The binder covers a mostly helical surface of a histidine kinase from Enterobacteriaceae, where exposed hydrophobic side chains lie among charged ones, along with an adjoining acidic loop. All structures and binding outcomes here are computational estimates, and none has been measured.

Target sequence, possibly a single domain of the kinase: MHSATSEEQLNEYFGQSAQTFEAERLFIHELSASLRSNQIEVTNKNLILAVIRLLETEEDVVKLDVYRSALERIVQQTPDDL

Starting antibody Fv: VH: QVQLVQSGAEVKKPGSSVKVSCKASGGSFSYYQISWVRQAPGQGLEWMGSIYPVDGSTNYAQKFQGRVTITADESTSTAYMELSSLRSEDTAVYYCARLSRFGFNHWGQGTLVTVSS VL: DIQMTQSPSSVSASVGDRVTITCRASQGVYSYLNWYQQKPGKAPKLLIYAASSLQSGVPSRFSGSGSGTDFTLTISSLQPEDFATYYCQQNLKGSTFGQGTKVEIK

Here is the predicted structure of the unmutated complex.
């Protein structure tokens, strides 16, 4: 028997709307462009490091929500280096 | 599934330091926030601080600023918490926990640290 | 630091009772509010994250509600395995736990 709990949690985890995914994708796109302009290779590790730095200084909760959502998504796609 | 395994119980004298380890196995380590939470006998949970192992960035609760040091070793998938200038009030079970999905969904088994003269 | 205040400190209840635990933050935390269950001698277990999202494997009799500063955990029909201590936790700025609410047999 398939549980509705897994699907409910996935929907709640990333919020409820396609707009949440769109903001997340736009943020990752803009962050990637920023890395390139600073001559930093665009890798999942470098994206993660950049987001962690942003989390340390950001006070706008709307921005923090986008950063945390993006971080979780990137980290889930990134195996440890071992 | 990830497992967090902590070092064994310790008995310490006032004024000394303790260092507790937390080894991650069966899952990812470097990119997840690791936190330390303690619980004195009969008391509630108290967050002490956190680290992102990938870059070593830390965040400490104000109460522990200056006494706690949290570190991580990516090569051994192990986080450490060191608490200095121990007092009897620091007697507690110390937990490590990994942040995922906005909450601490993986916890170590806890390490009892007893501070007595 | 953001302070978290739980109420009540303890609840004496019977199997089948509806139990409600509240948590108030000293400043707004949006939905960055989690609930944990802890039994004696065990590590805490995540029940609810993001104010209202049920963690995988947690029975549906547990629910969370609220946003901003005022949050509620509800157990719709208390079961024998639910006698434990419950903690709220904000995770917006660092982390802070409430002082706990012990749910015990009447």

Numbering runs sequentially along each chain and follows no antibody scheme. Binder residues are marked heavy or light, and unmarked residues are the target's. Each design is made from and compared with the template, the best design so far, which is initially the starting Fv.

Heavy p.Tyr31His + light p.Tyr30Phe is predicted to bind far worse. In the template, heavy Tyr31 in CDR-H1 lies against Lys45, Ile48, Val75 and Thr78 and hydrogen-bonds to Asp81, while light Tyr30 in CDR-L1 touches Val61. A smaller, more polar histidine may fill the first site poorly, but the variant cannot be placed reliably.

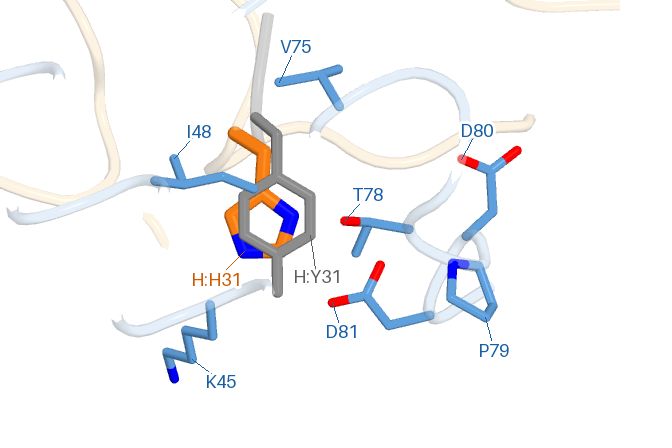
Heavy p.Tyr31His near Lys45, Ile48, Val75 and Asp81, with the old side chain gray, the new one orange and target residues blue. Only one of the repeated predictions is pictured each time, with dashes for its possible hydrogen bonds; a bond that most other predictions lack is treated as absent in the text.

Heavy p.Tyr52Phe + heavy p.Arg101Pro is also predicted to bind much worse. Heavy Tyr52 in CDR-H2 rests on Ile52 and Leu71, and heavy Arg101 in CDR-H3 grazes Glu72. The new contacts are uncertain, so the missing hydroxyl and proline's constraint on the loop both remain possible causes.

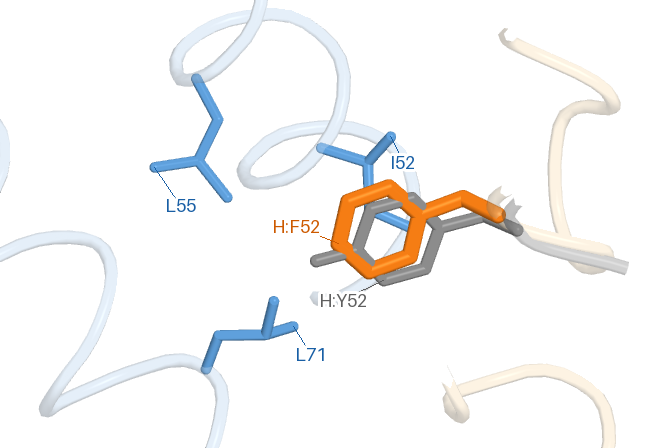
Heavy p.Tyr52Phe laid onto the template's pose, beside Ile52, Leu55 and Leu71.

With heavy p.Ser30Arg + heavy p.Ser100Asp, the design is predicted to bind worse. Heavy Ser30 has no stable partner, and the arginine gains a salt bridge to Asp81 but sits close to Lys45. Heavy Asp100 puts a negative charge beside Glu72, which the serine only brushes. Repulsion at these sites may outweigh the new bridge.

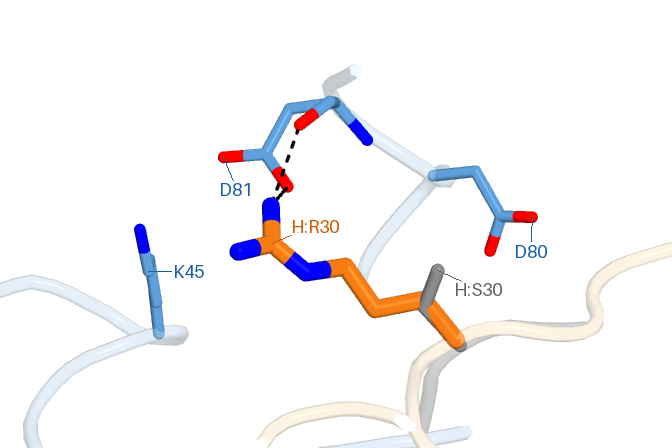
Heavy p.Ser30Arg with Lys45, Asp80 and Asp81.

Predicted binding is far worse for heavy p.Tyr31Arg + heavy p.Ser57Lys. The swaps remove the ring lying on Ile48 and Val75 and the CDR-H2 hydroxyl bonded to Glu56. No dependable pose emerges, though arginine plausibly suits neither the hydrophobic patch nor nearby Lys45.

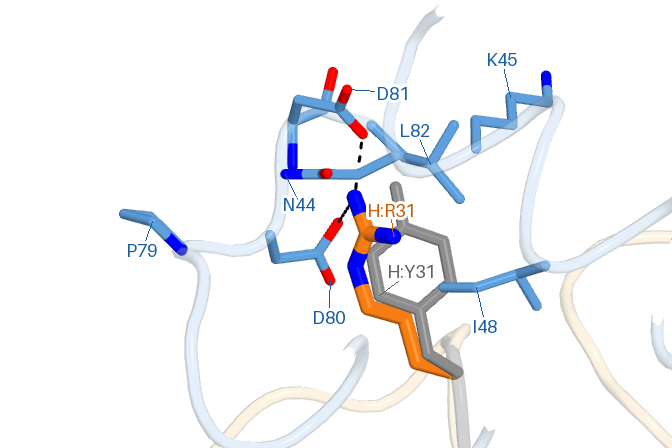
Heavy p.Tyr31Arg near Lys45, Ile48, Asp80 and Asp81.

The design carrying heavy p.Tyr31Phe + light p.Leu92Tyr is predicted to bind worse. Heavy Phe31 keeps the tyrosine's packing but cannot hydrogen-bond to Asp81. In CDR-L3, light Tyr92 reaches Leu64 but loses the backbone hydrogen bond to Arg68, and light Tyr32 stops packing against Asp65. The lost polar contacts may account for the decline.

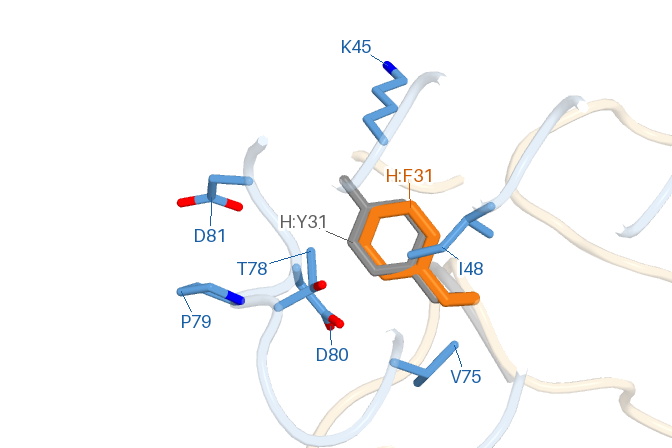
Heavy p.Tyr31Phe among Lys45, Ile48, Val75, Thr78 and Asp81.

Heavy p.Tyr31Lys + light p.Tyr32Leu is predicted to bind far worse. Both swaps remove well-connected rings, with light Tyr32 hydrogen-bonding to Asp65 and lying against it and Arg68. Leucine cannot supply that bond, and lysine would bring positive charge toward Lys45, although the variant's placement is unresolved.

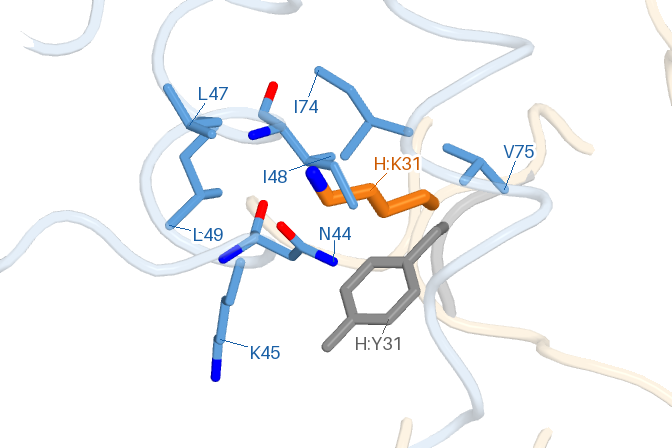
Heavy p.Tyr31Lys overlaid on the template's pose, with Lys45, Ile48 and Val75.

For heavy p.Tyr32Leu + light p.Ser53His, the prediction is worse binding. Heavy Leu32 touches Val75 as the tyrosine does, and light position 53 in CDR-L2 has no lasting contact either way. Heavy Ser30 even gains a backbone hydrogen bond to Asp80, so the contacts leave this result unexplained.

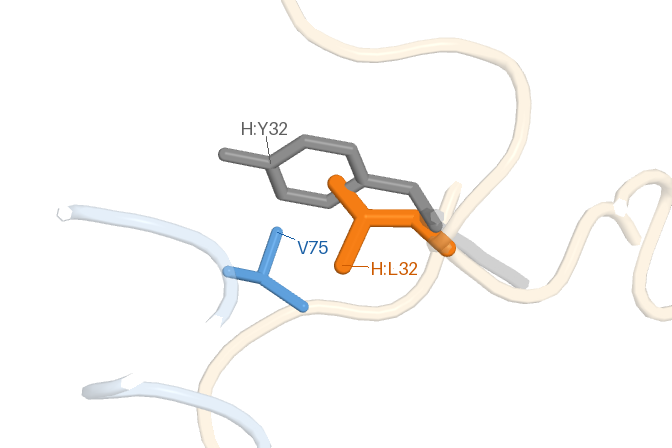
Heavy p.Tyr32Leu beside Val75.

Heavy p.Ser28Trp + light p.Leu92Asp gives a design predicted to bind much worse. Heavy Ser28 sits against Asp80, and light Leu92 bonds to Arg68 through its backbone. Without a trustworthy pose, the effects of added bulk and added charge cannot be traced.

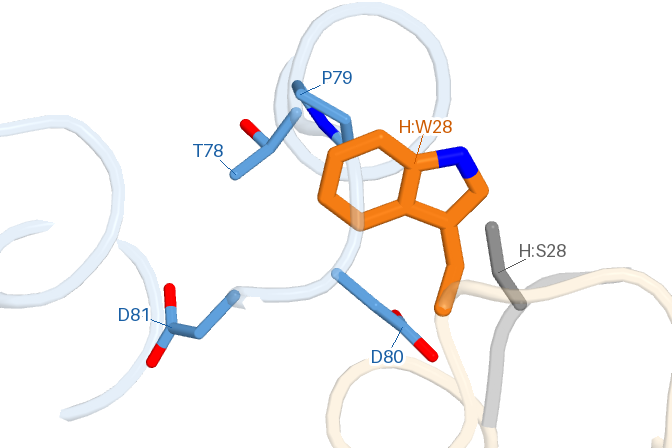
Heavy p.Ser28Trp laid onto the template's pose, by Thr78, Pro79, Asp80 and Asp81.

With heavy p.Arg101Met + light p.Tyr30Val, the Fv is predicted to bind worse. Heavy Met101 gains packing and a backbone hydrogen bond at Glu72, which the arginine only grazes, and light Val30 still meets Val61. These contacts show no clear loss, though removing a positive charge near an acid or shrinking an aromatic side chain could matter.

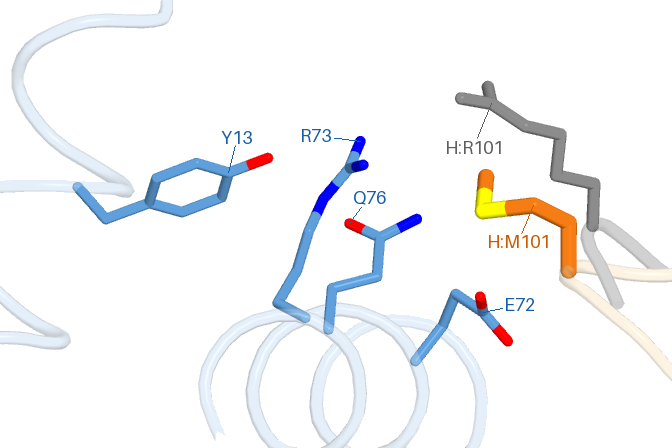
Heavy p.Arg101Met with Tyr13, Glu72, Arg73 and Gln76.

Light p.Tyr32Phe + light p.Gln55Phe is predicted to bind worse. Light Phe32 stays on Arg68 and picks up Val61 and Leu64, but gives up the hydrogen bond and packing at Asp65. Light position 55 has no stable contact before or after, which suggests that the missing hydroxyl is the cost.

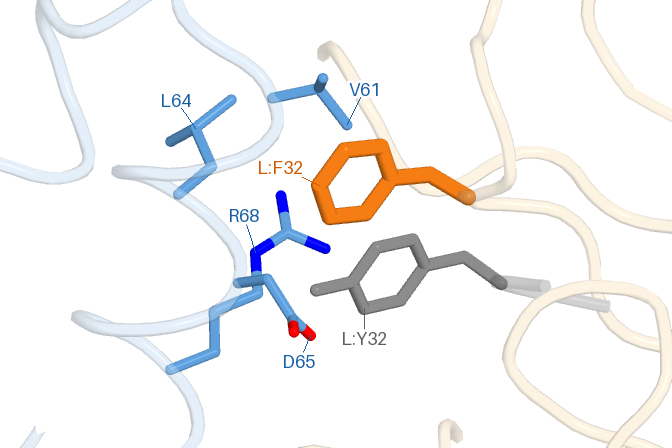
Light p.Tyr32Phe among Val61, Leu64, Asp65 and Arg68.

Much worse binding is predicted for heavy p.Tyr52Glu + heavy p.Ser57Leu. A carboxylate replaces the ring on hydrophobic Ile52 and Leu71, while leucine replaces the hydrogen-bond partner of Glu56. Both look chemically mismatched, but the modelled complex is too uncertain to confirm it.

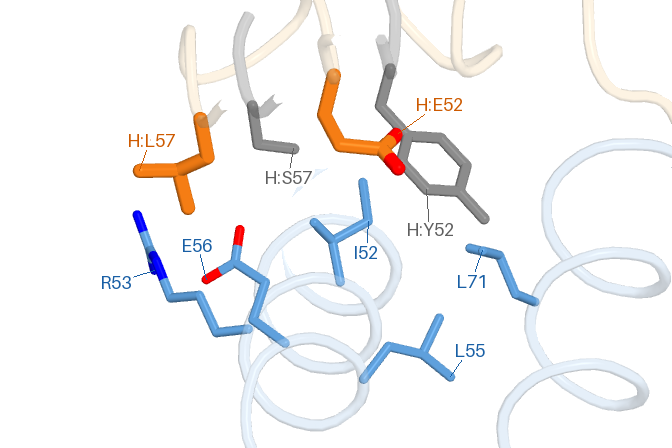
Heavy p.Tyr52Glu + heavy p.Ser57Leu near Ile52, Glu56 and Leu71.

Heavy p.Ser30Phe + heavy p.Phe102Trp is predicted to bind better, and both swaps enter the template. Unlike the serine, heavy Phe30 lies against Asp80 and makes a backbone hydrogen bond to it. In CDR-H3, heavy Trp102 gives up the phenylalanine's contact with Arg68 and only skims Asp65. Heavy Val54 gains Lys45, and light Tyr32 shifts its packing from Asp65 to Leu64. Glu56 loses both its hydrogen bond with heavy Ser57 and its unfavorable closeness to heavy Asp55. The hold on the loop and the eased repulsion may explain the gain, which cannot be assigned to either swap alone.

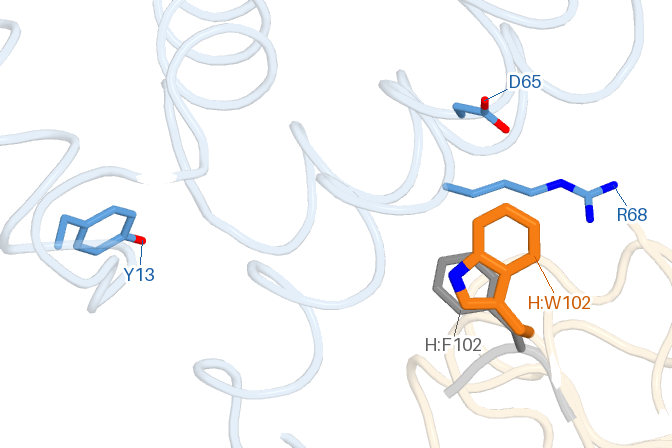
Heavy p.Phe102Trp with Tyr13, Asp65 and Arg68.

Heavy p.Tyr31Trp + heavy p.Tyr52Pro is predicted to bind far worse than this new template. Heavy Tyr31 still occupies its site between Lys45 and Thr78 in the template, and heavy Tyr52 covers Ile52. Tryptophan may be too large, or proline may distort CDR-H2, but there is no reliable pose to distinguish these ideas.

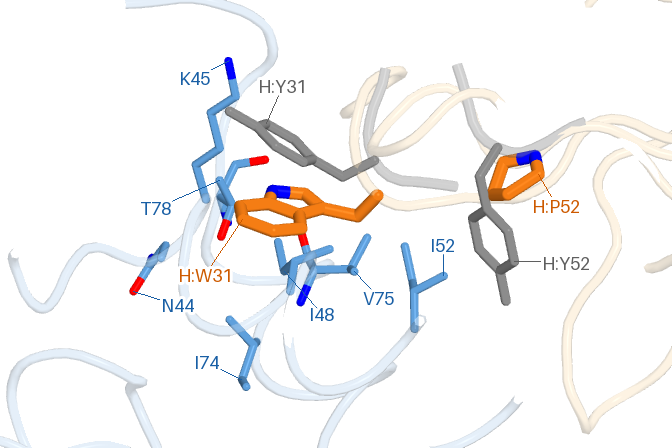
Heavy p.Tyr31Trp + heavy p.Tyr52Pro overlaid on the template's pose, with Lys45, Ile48, Ile52 and Val75.

The pair heavy p.Tyr31Phe + heavy p.Arg101Val is predicted to bind far worse too. Heavy Arg101 now has packing and a backbone hydrogen bond at Glu72, and the variant's contacts are unresolved. Since heavy Phe31 keeps its packing in an earlier design, the short, uncharged valine is a suspect, though both swaps may contribute.

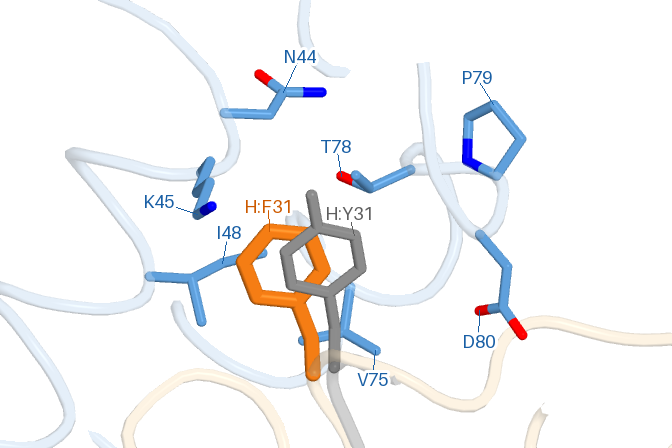
Heavy p.Tyr31Phe laid onto the template's pose, near Lys45, Ile48, Val75 and Thr78.

With heavy p.Trp102Ser + light p.Tyr30Leu, predicted binding is worse. Heavy Ser102 lacks even the tryptophan's faint contact, while light Leu30 keeps Val61. Heavy Asp55 again approaches Glu56, and light Tyr32 moves from Leu64 back to Asp65. The larger rings may help set how the Fv sits.

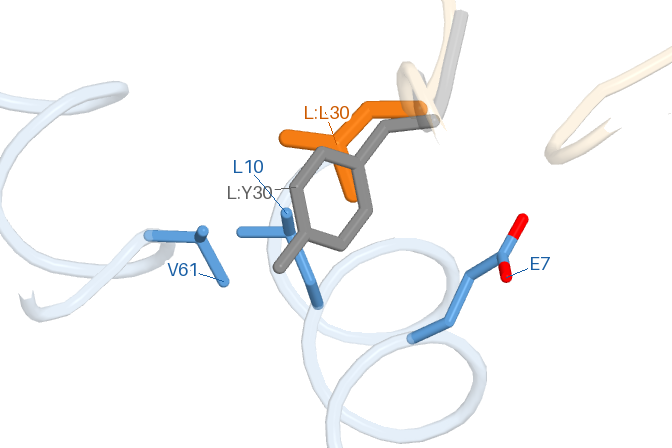
Light p.Tyr30Leu with Glu7, Leu10 and Val61, the template laid onto the variant's pose.

Heavy p.Tyr32Leu + heavy p.Trp102Phe is predicted to bind much worse. Heavy Leu32 retains Val75, but heavy Phe102 finds no stable partner. Heavy Ser28 gains a hydrogen bond to Asp80 as heavy Phe30 loses its packing there, light Tyr32 leaves Leu64, and heavy Asp55 nears Glu56. These scattered changes suggest a less favorable seating of the Fv.

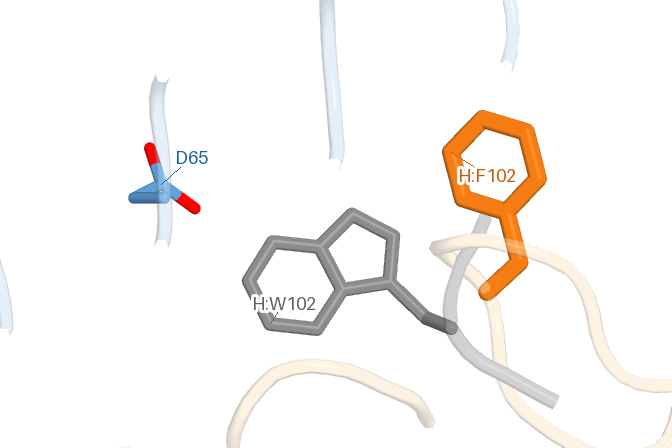
Heavy p.Trp102Phe near Asp65.

The design with heavy p.Ser28Tyr + heavy p.Tyr32Trp is predicted to bind better and becomes the template. Heavy Tyr28 rests on Thr78 and Pro79, in a loop the serine only brushes, whereas heavy Trp32 keeps little of the contact with Val75. Heavy Gly27 gains a backbone-to-backbone hydrogen bond with Asp80, and Glu72 gains a salt bridge from heavy Arg98 and packing from heavy Trp102. Together these plausibly outweigh the lost packing of heavy Phe30 on Asp80 and light Tyr32 on Leu64, though each swap's share is unknown.

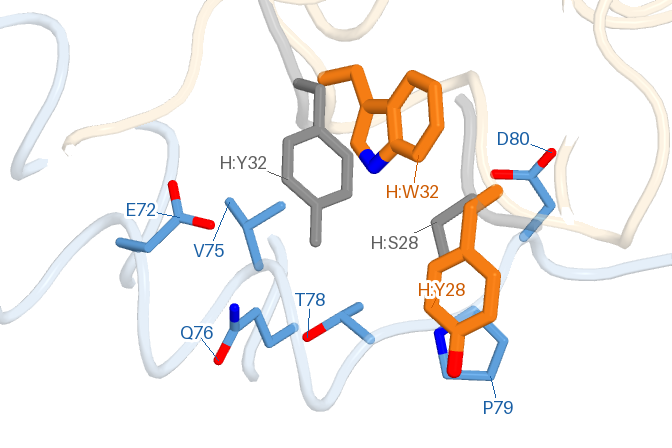
Heavy p.Ser28Tyr + heavy p.Tyr32Trp with Glu72, Val75, Thr78, Pro79 and Asp80.

Heavy p.Trp102Phe + light p.Leu92Tyr is predicted to bind far worse. Heavy Trp102 spans Glu72 and Gln76, but phenylalanine reaches only Glu72. Light Tyr92 preserves the backbone bond to Arg68, and light Tyr32 gains Val61. Heavy Arg101 picks up Arg68 but loses its backbone bond to Glu72, so a looser hold by CDR-H3 may be responsible.

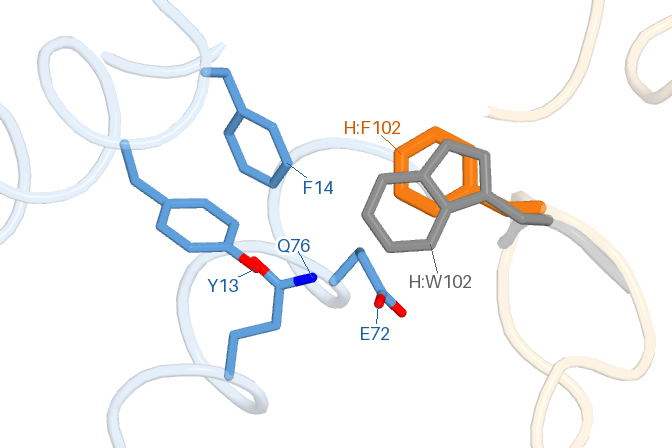
Heavy p.Trp102Phe among Tyr13, Phe14, Glu72 and Gln76.

The best design overall carries heavy p.Ser28Tyr + heavy p.Ser30Phe + heavy p.Tyr32Trp + heavy p.Phe102Trp. It is predicted to bind far better than the starting Fv, and its interface is modelled with confidence.

Its sequence: VH: QVQLVQSGAEVKKPGSSVKVSCKASGGYFFYWQISWVRQAPGQGLEWMGSIYPVDGSTNYAQKFQGRVTITADESTSTAYMELSSLRSEDTAVYYCARLSRWGFNHWGQGTLVTVSS VL: DIQMTQSPSSVSASVGDRVTITCRASQGVYSYLNWYQQKPGKAPKLLIYAASSLQSGVPSRFSGSGSGTDFTLTISSLQPEDFATYYCQQNLKGSTFGQGTKVEIK

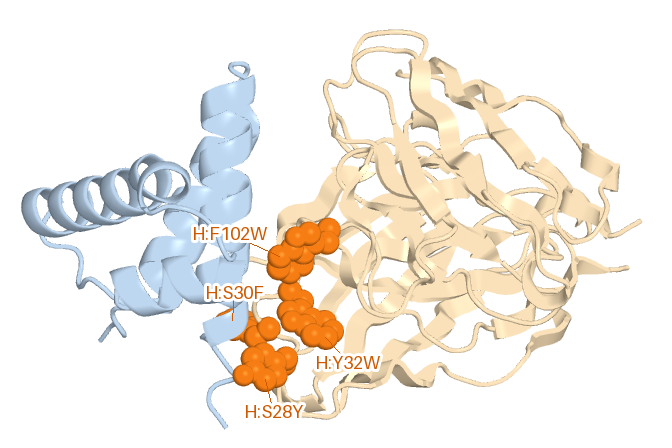
The whole final complex, with the target pale blue, the binder pale orange and the side chains that differ from the start as orange spheres.

Against this target, the predictions favor an aromatic CDR-H1. Heavy Tyr31 covers Lys45, Ile48, Val75 and Thr78, heavy Tyr28 lies on Thr78 and Pro79, and the backbone at heavy positions 27, 29 and 30 holds Asp80. Heavy Tyr52 and heavy Val54 supply hydrophobic cover for Ile52 and Leu49.

On the charged helix, they favor heavy Arg98 and heavy Arg101 opposite Glu72 and Asp65, with the broad ring of heavy Trp102 across Glu72 and Gln76. They also favor keeping light Tyr30 on Val61, the hydroxyl-bearing light Tyr32 at Asp65, and the backbone bonds from light Asn91 and light Leu92 to Arg68.

The predictions argue against replacing heavy Tyr31 or heavy Tyr52, shrinking the interface aromatics, placing like charges beside Lys45 or Glu72, and putting proline at heavy position 52 or 101. Because every swap comes paired with another, each preference at a single position remains an inference.